Mutational analysis of a minibinder against ClpS

The site on the ATP-dependent Clp protease adaptor ClpS, from a Planctomycetota bacterium, poses a mixed chemical problem. An extended segment rich in lysine and arginine lies beside a helical surface where leucines sit among acidic residues, so a partner meets both charges and nonpolar carbon at close range. All structures here are computed, and each effect on binding is a judgment from a model's assessment of the interface, not a measurement.

Target sequence: MSNASASAVVEEVTQEKEPGKKPKRQPRYHVILWDDPEHTYDYVIRMMKELFHMTDTAGRKLAEQVDKTGRAICLTTTMELAELKRDQIKAYGADPMSMKSKGSMYASIEQAP

Starting binder: QPTETLQTDEQKEEMKTLQDTYKELMANPTDVPAIEAVQEQITELGTEIDKAAQEAAEAEAAQ

Modelled complex:
């Protein structure tokens, strides 16, 4: 039994390659937390510790930077993890210590230089 | 701090699969254990990729 299949094959020069094994450079992305007057420092510190595993000191420093400059970089990482962290910030919830808080803070991602 | 990360094609495909799964689950987010599992998997892979890039940069800087 023989199957008639493609008869004329173009014998071609096979480029030596080992697809999928060589690391390739990819851009990194910043996760940006934007200032919001409706959230306390304690809220930001707790969120940074829970979502980014920061120490109390690192979380406070980031909260101060957001307050003073309007935004801060929480993490610089792959695109997919940055998008997840942005989504986690946006889903974190209202600040129970702030009567003005109606929900989560805003976050975005941007490509690192 | 590295300005870029390094990914094999296998890691890139794995990350794409994880992100597609995450987006599908989040379109109707009722399966909380599956959502939490995929979030953990994305975090673990992204951290692994970043650690490798950081270690390479630190090795170069230690000269």
């Amino acid at each position: 039994m023989s199957n008639a299949s493609a008869s004329a094959v173009v014998e071609e020069v096979t480029q030596e390659k080992e697809p999928g094994k060589k690391p390739k450079r990819q851009p990194r992305y910043h996760v940006i937390l934007w200032d919001d007057p409706e959230h306390t420092y304690d809220y930001v510190i707790r969120m940074m510790k829970e979502l980014f595993h920061m120490t109390d000191t690192a979380g406070r420093k980031l909260a101060e930077q957001v307050d003073k400059t309007g935004r801060a970089i929480c993490l610089t990482t792959t695109m997919e993890l940055a998008e997840l962290k942005r989504d986690q910030i946006k889903a974190y919830g209202a600040d129970p210590m702030s009567m003005k808080s109606k929900g989560s803070m805003y976050a975005s991602i941007e490509q690192a230089p | 701090q590295p300005t870029e990360t390094l990914q094999t094609d296998e890691q890139k495909e794995e990350m794409k699969t994880l992100q597609d799964t995450y987006k599908e689950l989040m379109a109707n987010p009722t399966d909380v254990p599956a959502i939490e599992a995929v979030q953990e998997q994305i975090t673990e892979l992204g951290t692994e990729i970043d650690k490798a890039a950081q270690e390479a940069a630190e090795a170069e800087a230690a000269q």

The 63-residue binder begins with a loop and a short strand, whose Thr5 and Gln7 form backbone hydrogen bonds with target Gln26 and Lys24, respectively. Two helices follow and cover the region around target Glu80, Leu81 and Leu84. Mutations always refer to the binder, and each variant is made from and compared with the working design, the best one up to that point.

(1) T5V/P33E/Q39M is predicted to bind worse. In the strand, Val5 keeps threonine's backbone bond to target Gln26 and its packing against Gln26 and Arg28. In the second helix, Met39 rests on target Leu84 as glutamine did, and position 33 has no stable contact with either residue. The contacts do not explain the loss.

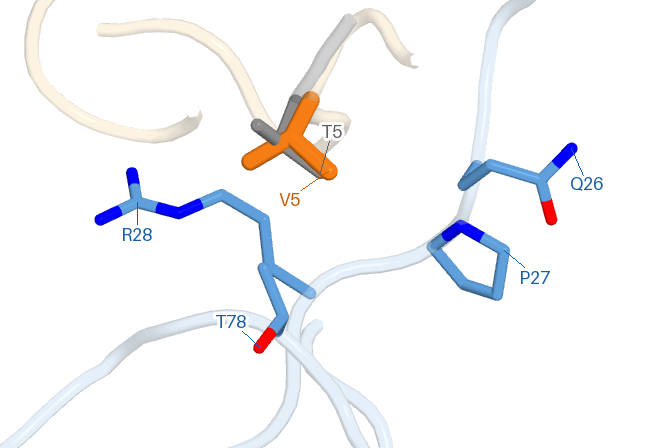
T5V near target Gln26, Arg28 and Thr78, with the old side chain in gray, the new one in orange and target residues in blue. Throughout, dashed lines are the polar contacts of just the one model drawn; some don't hold up in repeat predictions, and the text doesn't count them.

(2) T5I/Q7K is expected to reduce affinity. Both strand positions keep their earlier contacts and also reach target Thr78, and Lys7 adds a salt bridge to target Glu80. One possibility is that this ion pair fails to repay the cost of drawing the charges out of water, but the two mutations cannot be separated.

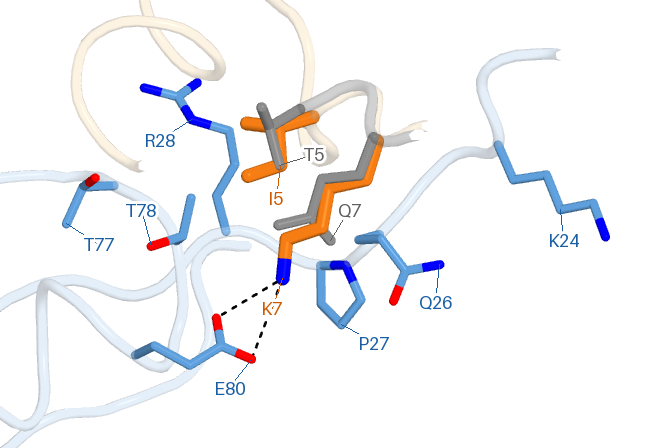
T5I/Q7K with target Lys24, Gln26, Arg28, Thr78 and Glu80.

(3) L6K/E10P is predicted to bind far worse, and the model cannot place the binder reliably. Leu6 lay against target Arg25, while Glu10, in the first helix, only grazed target Gly20 and Lys21. A lysine beside arginine may be repelled, and proline may disturb the helix.

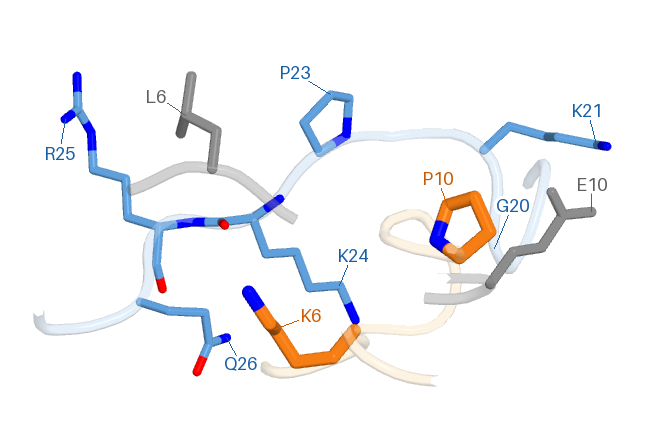
L6K/E10P, laid onto the earlier pose, with target Gly20, Lys21, Pro23 and Arg25.

(4) Q7M is predicted to boost binding greatly and becomes the working design. Methionine keeps the backbone bond to target Lys24 and the packing on target Gln26, so the gain involves no new partner. A plausible reading is that a flexible, nonpolar side chain covers the carbons of Gln26 without the cost of partly burying an amide.

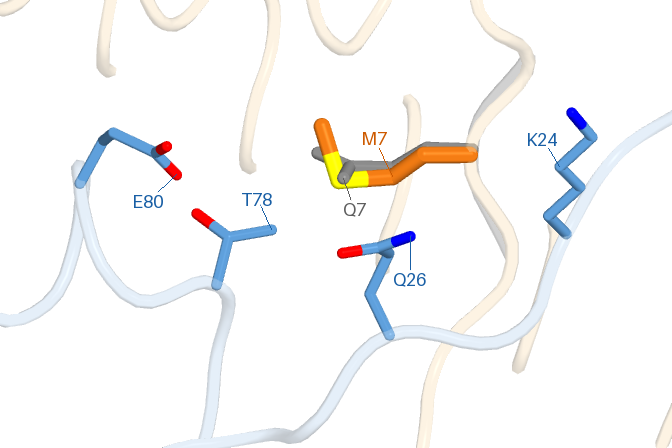
Q7M with target Lys24, Gln26, Thr78 and Glu80.

(5) T43W is computed to be strongly unfavorable. Thr43, in the second helix, lightly brushed target Leu81, Leu84 and Lys85, whereas the tryptophan finds no lasting contact. The binder shifts, and its Tyr22 loses a hydrogen bond to target Asp87 that the working design makes. The large ring apparently is not accommodated in this sequence context.

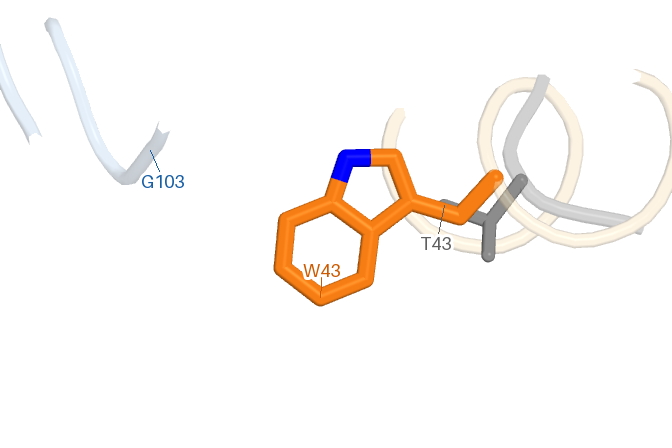
T43W near target Gly103, with the old binder laid onto the new pose.

(6) Q19F/T43W is expected to enhance affinity, and both mutations are carried forward. In the first helix, Phe19 gives up glutamine's hydrogen bond to target Glu83 and packs against both Glu80 and Glu83. Trp43 now lies against target Phe52, His53, Leu81 and Lys85, a largely nonpolar setting suited to an indole. Only Q19F distinguishes this variant from the previous one, which suggests that position 19 influences whether the tryptophan can settle. Q19F is not tested alone.

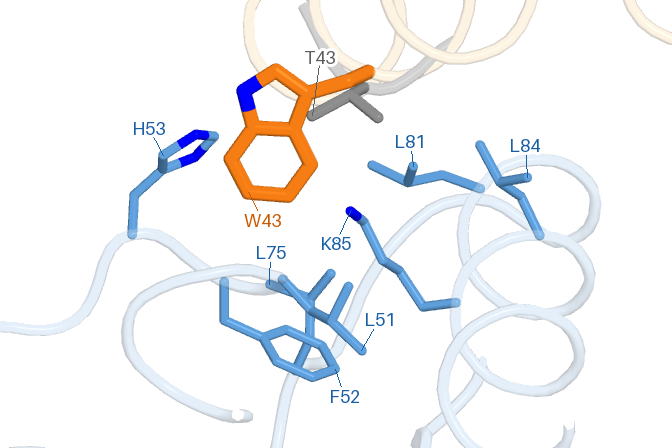
T43W with target Phe52, His53, Leu81, Leu84 and Lys85.

(7) With E4K/F19V/Y22V, predicted binding is sharply reduced and no dependable pose emerges. Glu4, in the opening loop, formed a salt bridge with target Arg25, which a lysine would likely repel. The valines replace rings that covered target Glu80, Glu83 and Leu84, and they remove the hydroxyl that bonded to target Asp87. Any of these changes could contribute.

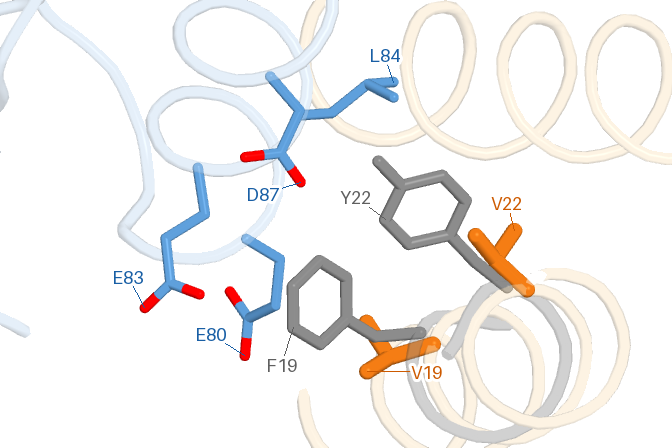
F19V/Y22V, laid onto the earlier pose, with target Glu80, Glu83, Leu84 and Asp87.

(8) T5S/F19Q/T47I is predicted to diminish binding severely, leaving the binder's position uncertain. Serine lacks the methyl group of Thr5, which packed on target Gln26 and Arg28, and Thr47 in the second helix had only marginal contact with target Leu81. F19Q restores the pairing of Gln19 with Trp43 that fared poorly in variant 5, a possible cause that is not isolated here.

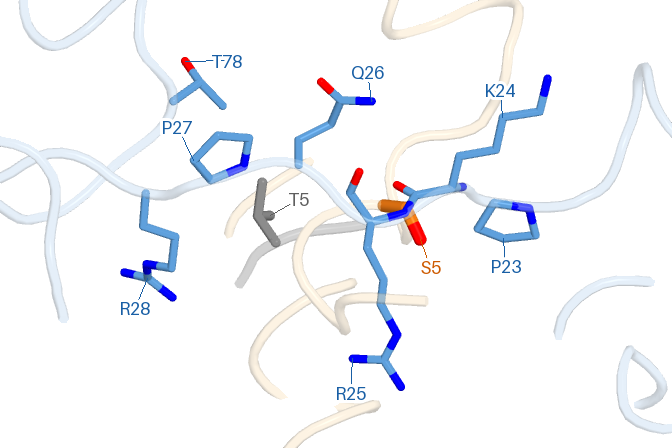
T5S, laid onto the earlier pose, with target Arg25, Gln26, Arg28 and Thr78.

(9) E4Y/T5V/K12L is predicted to bind better and becomes the working design. Tyr4 still packs on target Arg25, as aromatic rings often do, but loses glutamate's salt bridge and its contact with target Gln26. Val5 preserves the threonine's contacts. In the first helix, Leu12 packs on target Lys24 and Gln26, where lysine only skimmed Gln26. Nonpolar cover for these long side chains may explain the gain, although no single mutation can be credited, and T5V also appeared in the unfavorable variant 1.

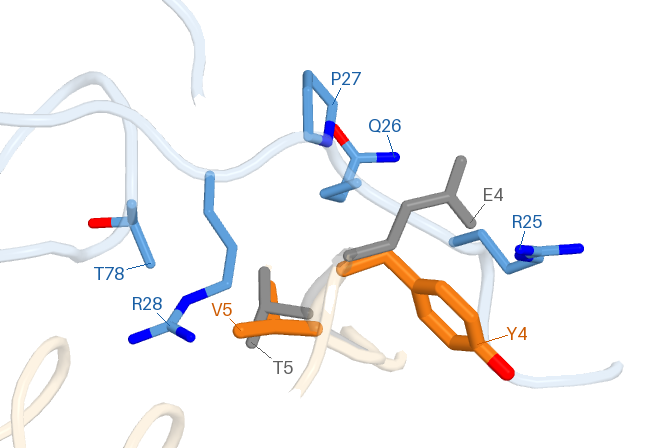
E4Y/T5V with target Arg25, Gln26, Arg28 and Thr78.

(10) T3E/V5Y/G46M is expected to reduce affinity greatly. Loop position 3 stays at the fringe of target Arg28 and Pro113. Tyr5 keeps its backbone bond and its contact with target Arg28, but trades packing on Gln26 for Thr77 and Thr78. Met46 presses on target Thr78 and Leu81, where glycine made little contact. Although binder Gln39 gains a hydrogen bond to target Gln88, binder Ile49 loses target Thr78 and binder Asp50 loses target Thr77. The added bulk may push this end of the second helix away.

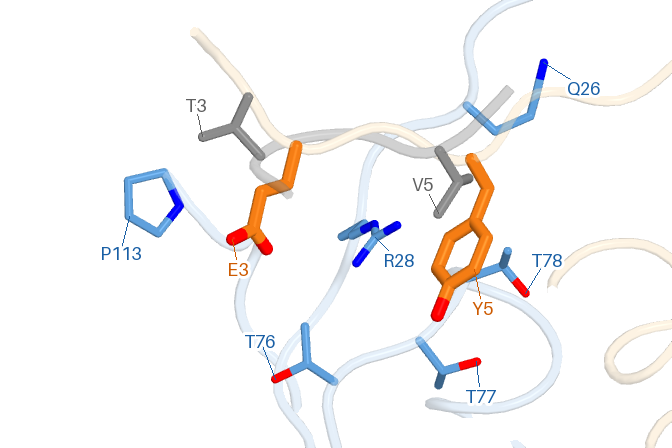
T3E/V5Y with target Gln26, Arg28, Thr77, Thr78 and Pro113.

(11) L6M/M15K/Y22H is computed to be highly unfavorable. Met6 adds target Lys24 to leucine's contacts with Pro23 and Arg25, and Lys15 adds a salt bridge to target Glu80, on which methionine packed. His22, however, hardly reaches target Leu84 and lacks the bond to Asp87. Binder Gln39 and Trp43 gain hydrogen bonds to target Gln88 and His53, and Trp43 reaches Leu75, while binder Leu12, Phe19 and Ile49 lose target Gln26, Glu83 and Thr78, respectively. The new contacts appear not to compensate for the lost packing.

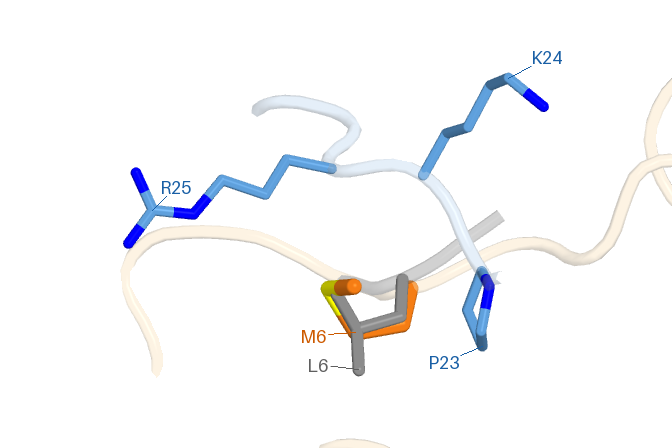
L6M with target Pro23, Lys24 and Arg25.

(12) D9H leaves predicted binding essentially unchanged and is not adopted. Asp9, in the first helix, touched target Gly20 and formed a salt bridge with target Lys24, whereas histidine has no persistent contact. This ion pair seems to contribute little, perhaps because water competes for it.

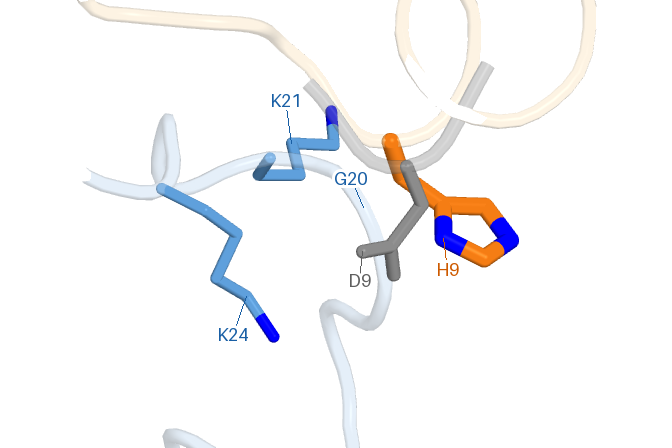
D9H with target Gly20, Lys21 and Lys24.

(13) M15A/I42Y/T47L is predicted to bind much worse, with no trustworthy placement on the target. Alanine removes most of the side chain that lay on target Glu80, and tyrosine may be too large for the space Ile42 filled against target Leu81 and Leu84. Position 47 was only at the edge of Leu81. The individual effects are unresolved.

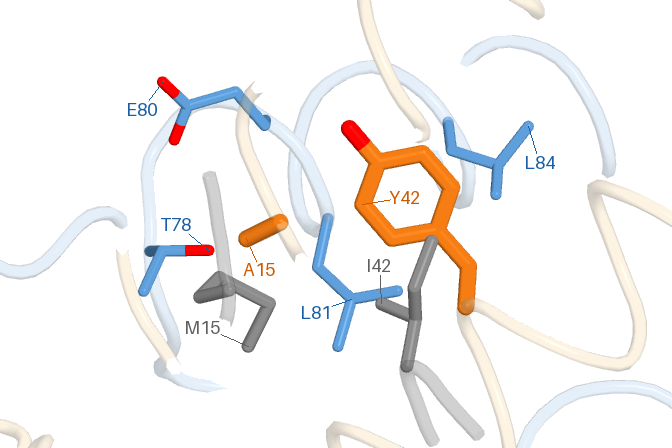
M15A/I42Y with target Thr78, Glu80, Leu81 and Leu84.

(14) For M7R/Y22A/I49V, predicted binding is reduced. Arg7 retains methionine's contacts, reaches target Thr78 and forms a salt bridge with Glu80, much as Lys7 did in variant 2. Val49 still packs on target Thr78, and binder Gln39 gains the bond to target Gln88. Ala22 loses both target Leu84 and Asp87, so the decline could reflect the missing ring, the charge at position 7, or both.

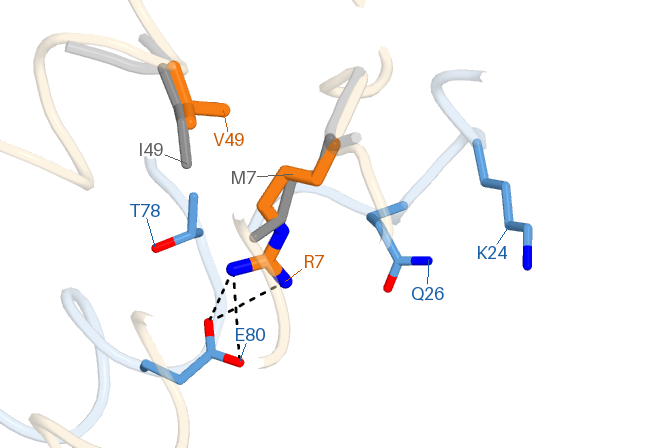
M7R/I49V with target Lys24, Gln26, Thr78 and Glu80.

(15) P2D/L6A is computed to be unfavorable. Pro2, in the opening loop, made a backbone hydrogen bond to target Arg28, but aspartate scarcely meets that arginine despite its complementary charge. Ala6 keeps target Pro23 and no longer reaches Arg25. Proline's rigidity may help present the backbone, and leucine's length may be needed to span both partners.

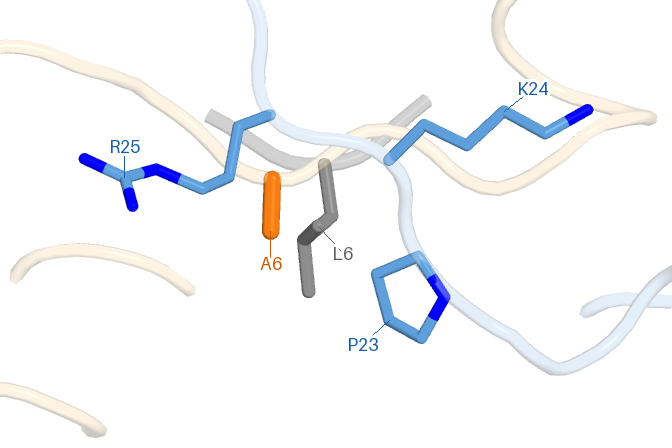
L6A with target Pro23, Lys24 and Arg25.

(16) P2H/Y4A/V5T is predicted to diminish binding substantially. His2 also loses the backbone bond to target Arg28. Ala4 still touches target Arg25, though with far less surface than tyrosine offers, and Thr5 keeps valine's contacts. Binder Leu6 slips away from target Pro23, suggesting a looser fit along the whole N-terminal segment.

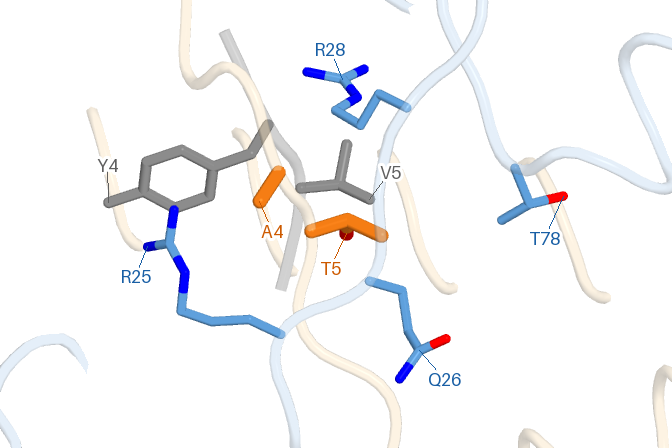
Y4A/V5T with target Arg25, Gln26, Arg28 and Thr78.

(17) V5S/D9E/D50H is expected to cause a large drop in affinity, and the model settles on no clear pose. Serine offers less surface to target Gln26 and Arg28 and favors strands less than valine does. His50 replaces the second-helix aspartate that packed on and hydrogen bonded to target Thr77. Both seem likelier causes than D9E, which keeps the charge at a position that tolerated histidine.

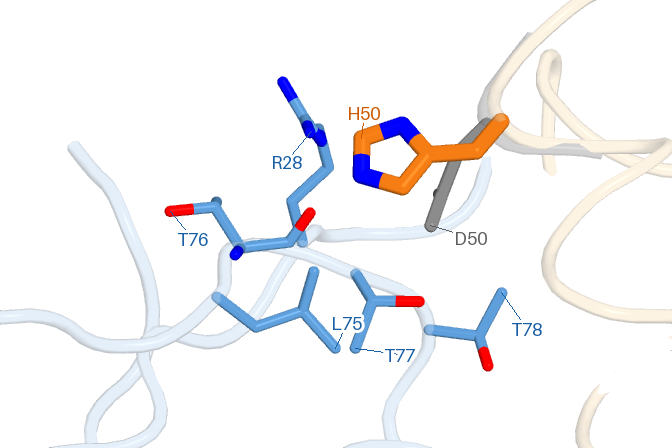
D50H, laid onto the earlier pose, with target Arg28, Thr76, Thr77 and Thr78.

(18) D9S is computed to be about neutral, and the working design stays as it is. Serine loses the contact with target Gly20 and the salt bridge to Lys24. Together with variant 12, this indicates that the aspartate is dispensable in the model.

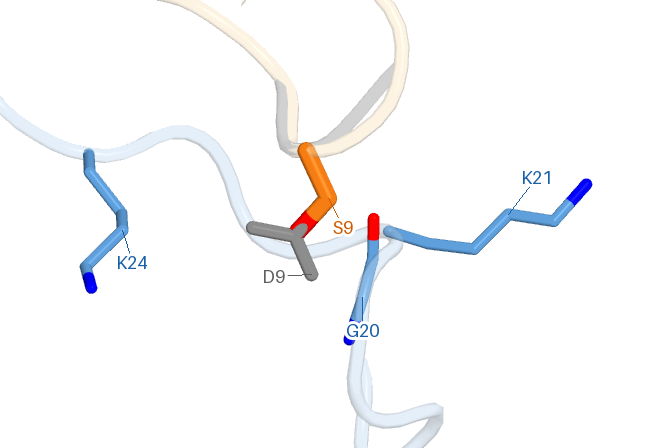
D9S with target Gly20, Lys21 and Lys24.

(19) V5L/F19K is predicted to bind about as well as the working design and is not retained. Leu5 keeps the backbone bond and the contact with target Arg28, while exchanging packing on Gln26 for Thr78. Lys19 replaces the ring's packing with a salt bridge to target Glu83, and binder Tyr22 loses its bond to target Asp87. Position 19 therefore need not be aromatic in this background, though the two mutations may offset each other.

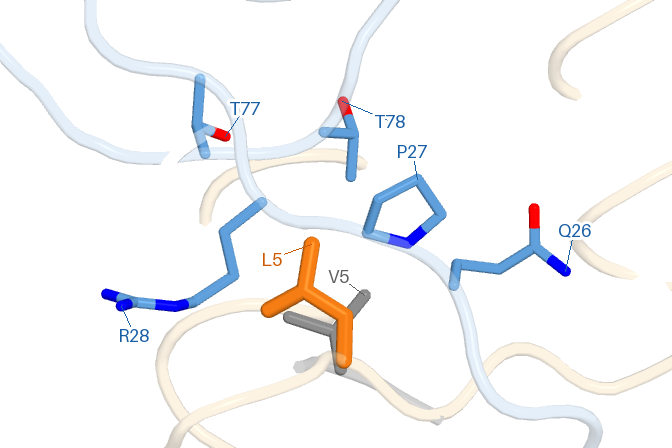
V5L with target Gln26, Arg28, Thr77 and Thr78.

The best design overall is variant 9, which carries E4Y/T5V/Q7M/K12L/Q19F/T43W relative to the start. It is predicted to bind far better than the starting design, and its interface is modelled with confidence.

Final binder: QPTYVLMTDEQLEEMKTLFDTYKELMANPTDVPAIEAVQEQIWELGTEIDKAAQEAAEAEAAQ

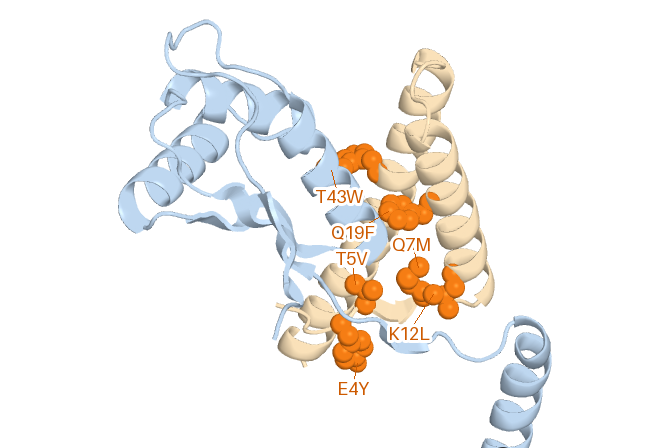
The final complex, with the target in pale blue, the binder in pale orange and side chains that differ from the start as orange spheres.

Along the target's extended segment, the predictions favor backbone pairing through binder positions 5 and 7, surrounded by largely nonpolar side chains. Methionine at position 7 has the clearest individual support. The favored design has a compact branched residue at 5, tyrosine at 4 against target Arg25, and leucines at 6 and 12 over target Pro23 to Gln26. Pro2 goes with the backbone bond to target Arg28, while position 9 tolerates histidine or serine.

On the helical surface, the predictions favor tryptophan at binder position 43, against target Phe52, His53, Leu81 and Lys85, with a compatible partner at 19: phenylalanine, or possibly lysine, but not glutamine. Binder Met15, Tyr22, Ile42, Ile49 and Asp50 complete the interface from target Thr77 to Asp87, though the evidence for them comes only from combined mutations.

With the same caution, the predictions argue against positive charge at binder positions 4, 6, 7 and 15, even where it forms a salt bridge with target Glu80. They also disfavor serine at 5, smaller residues at 22, and bulk such as tyrosine at 5 or 42 or methionine at 46. Overall, they favor well-fitted packing that preserves the strand pairing over additional ion pairs.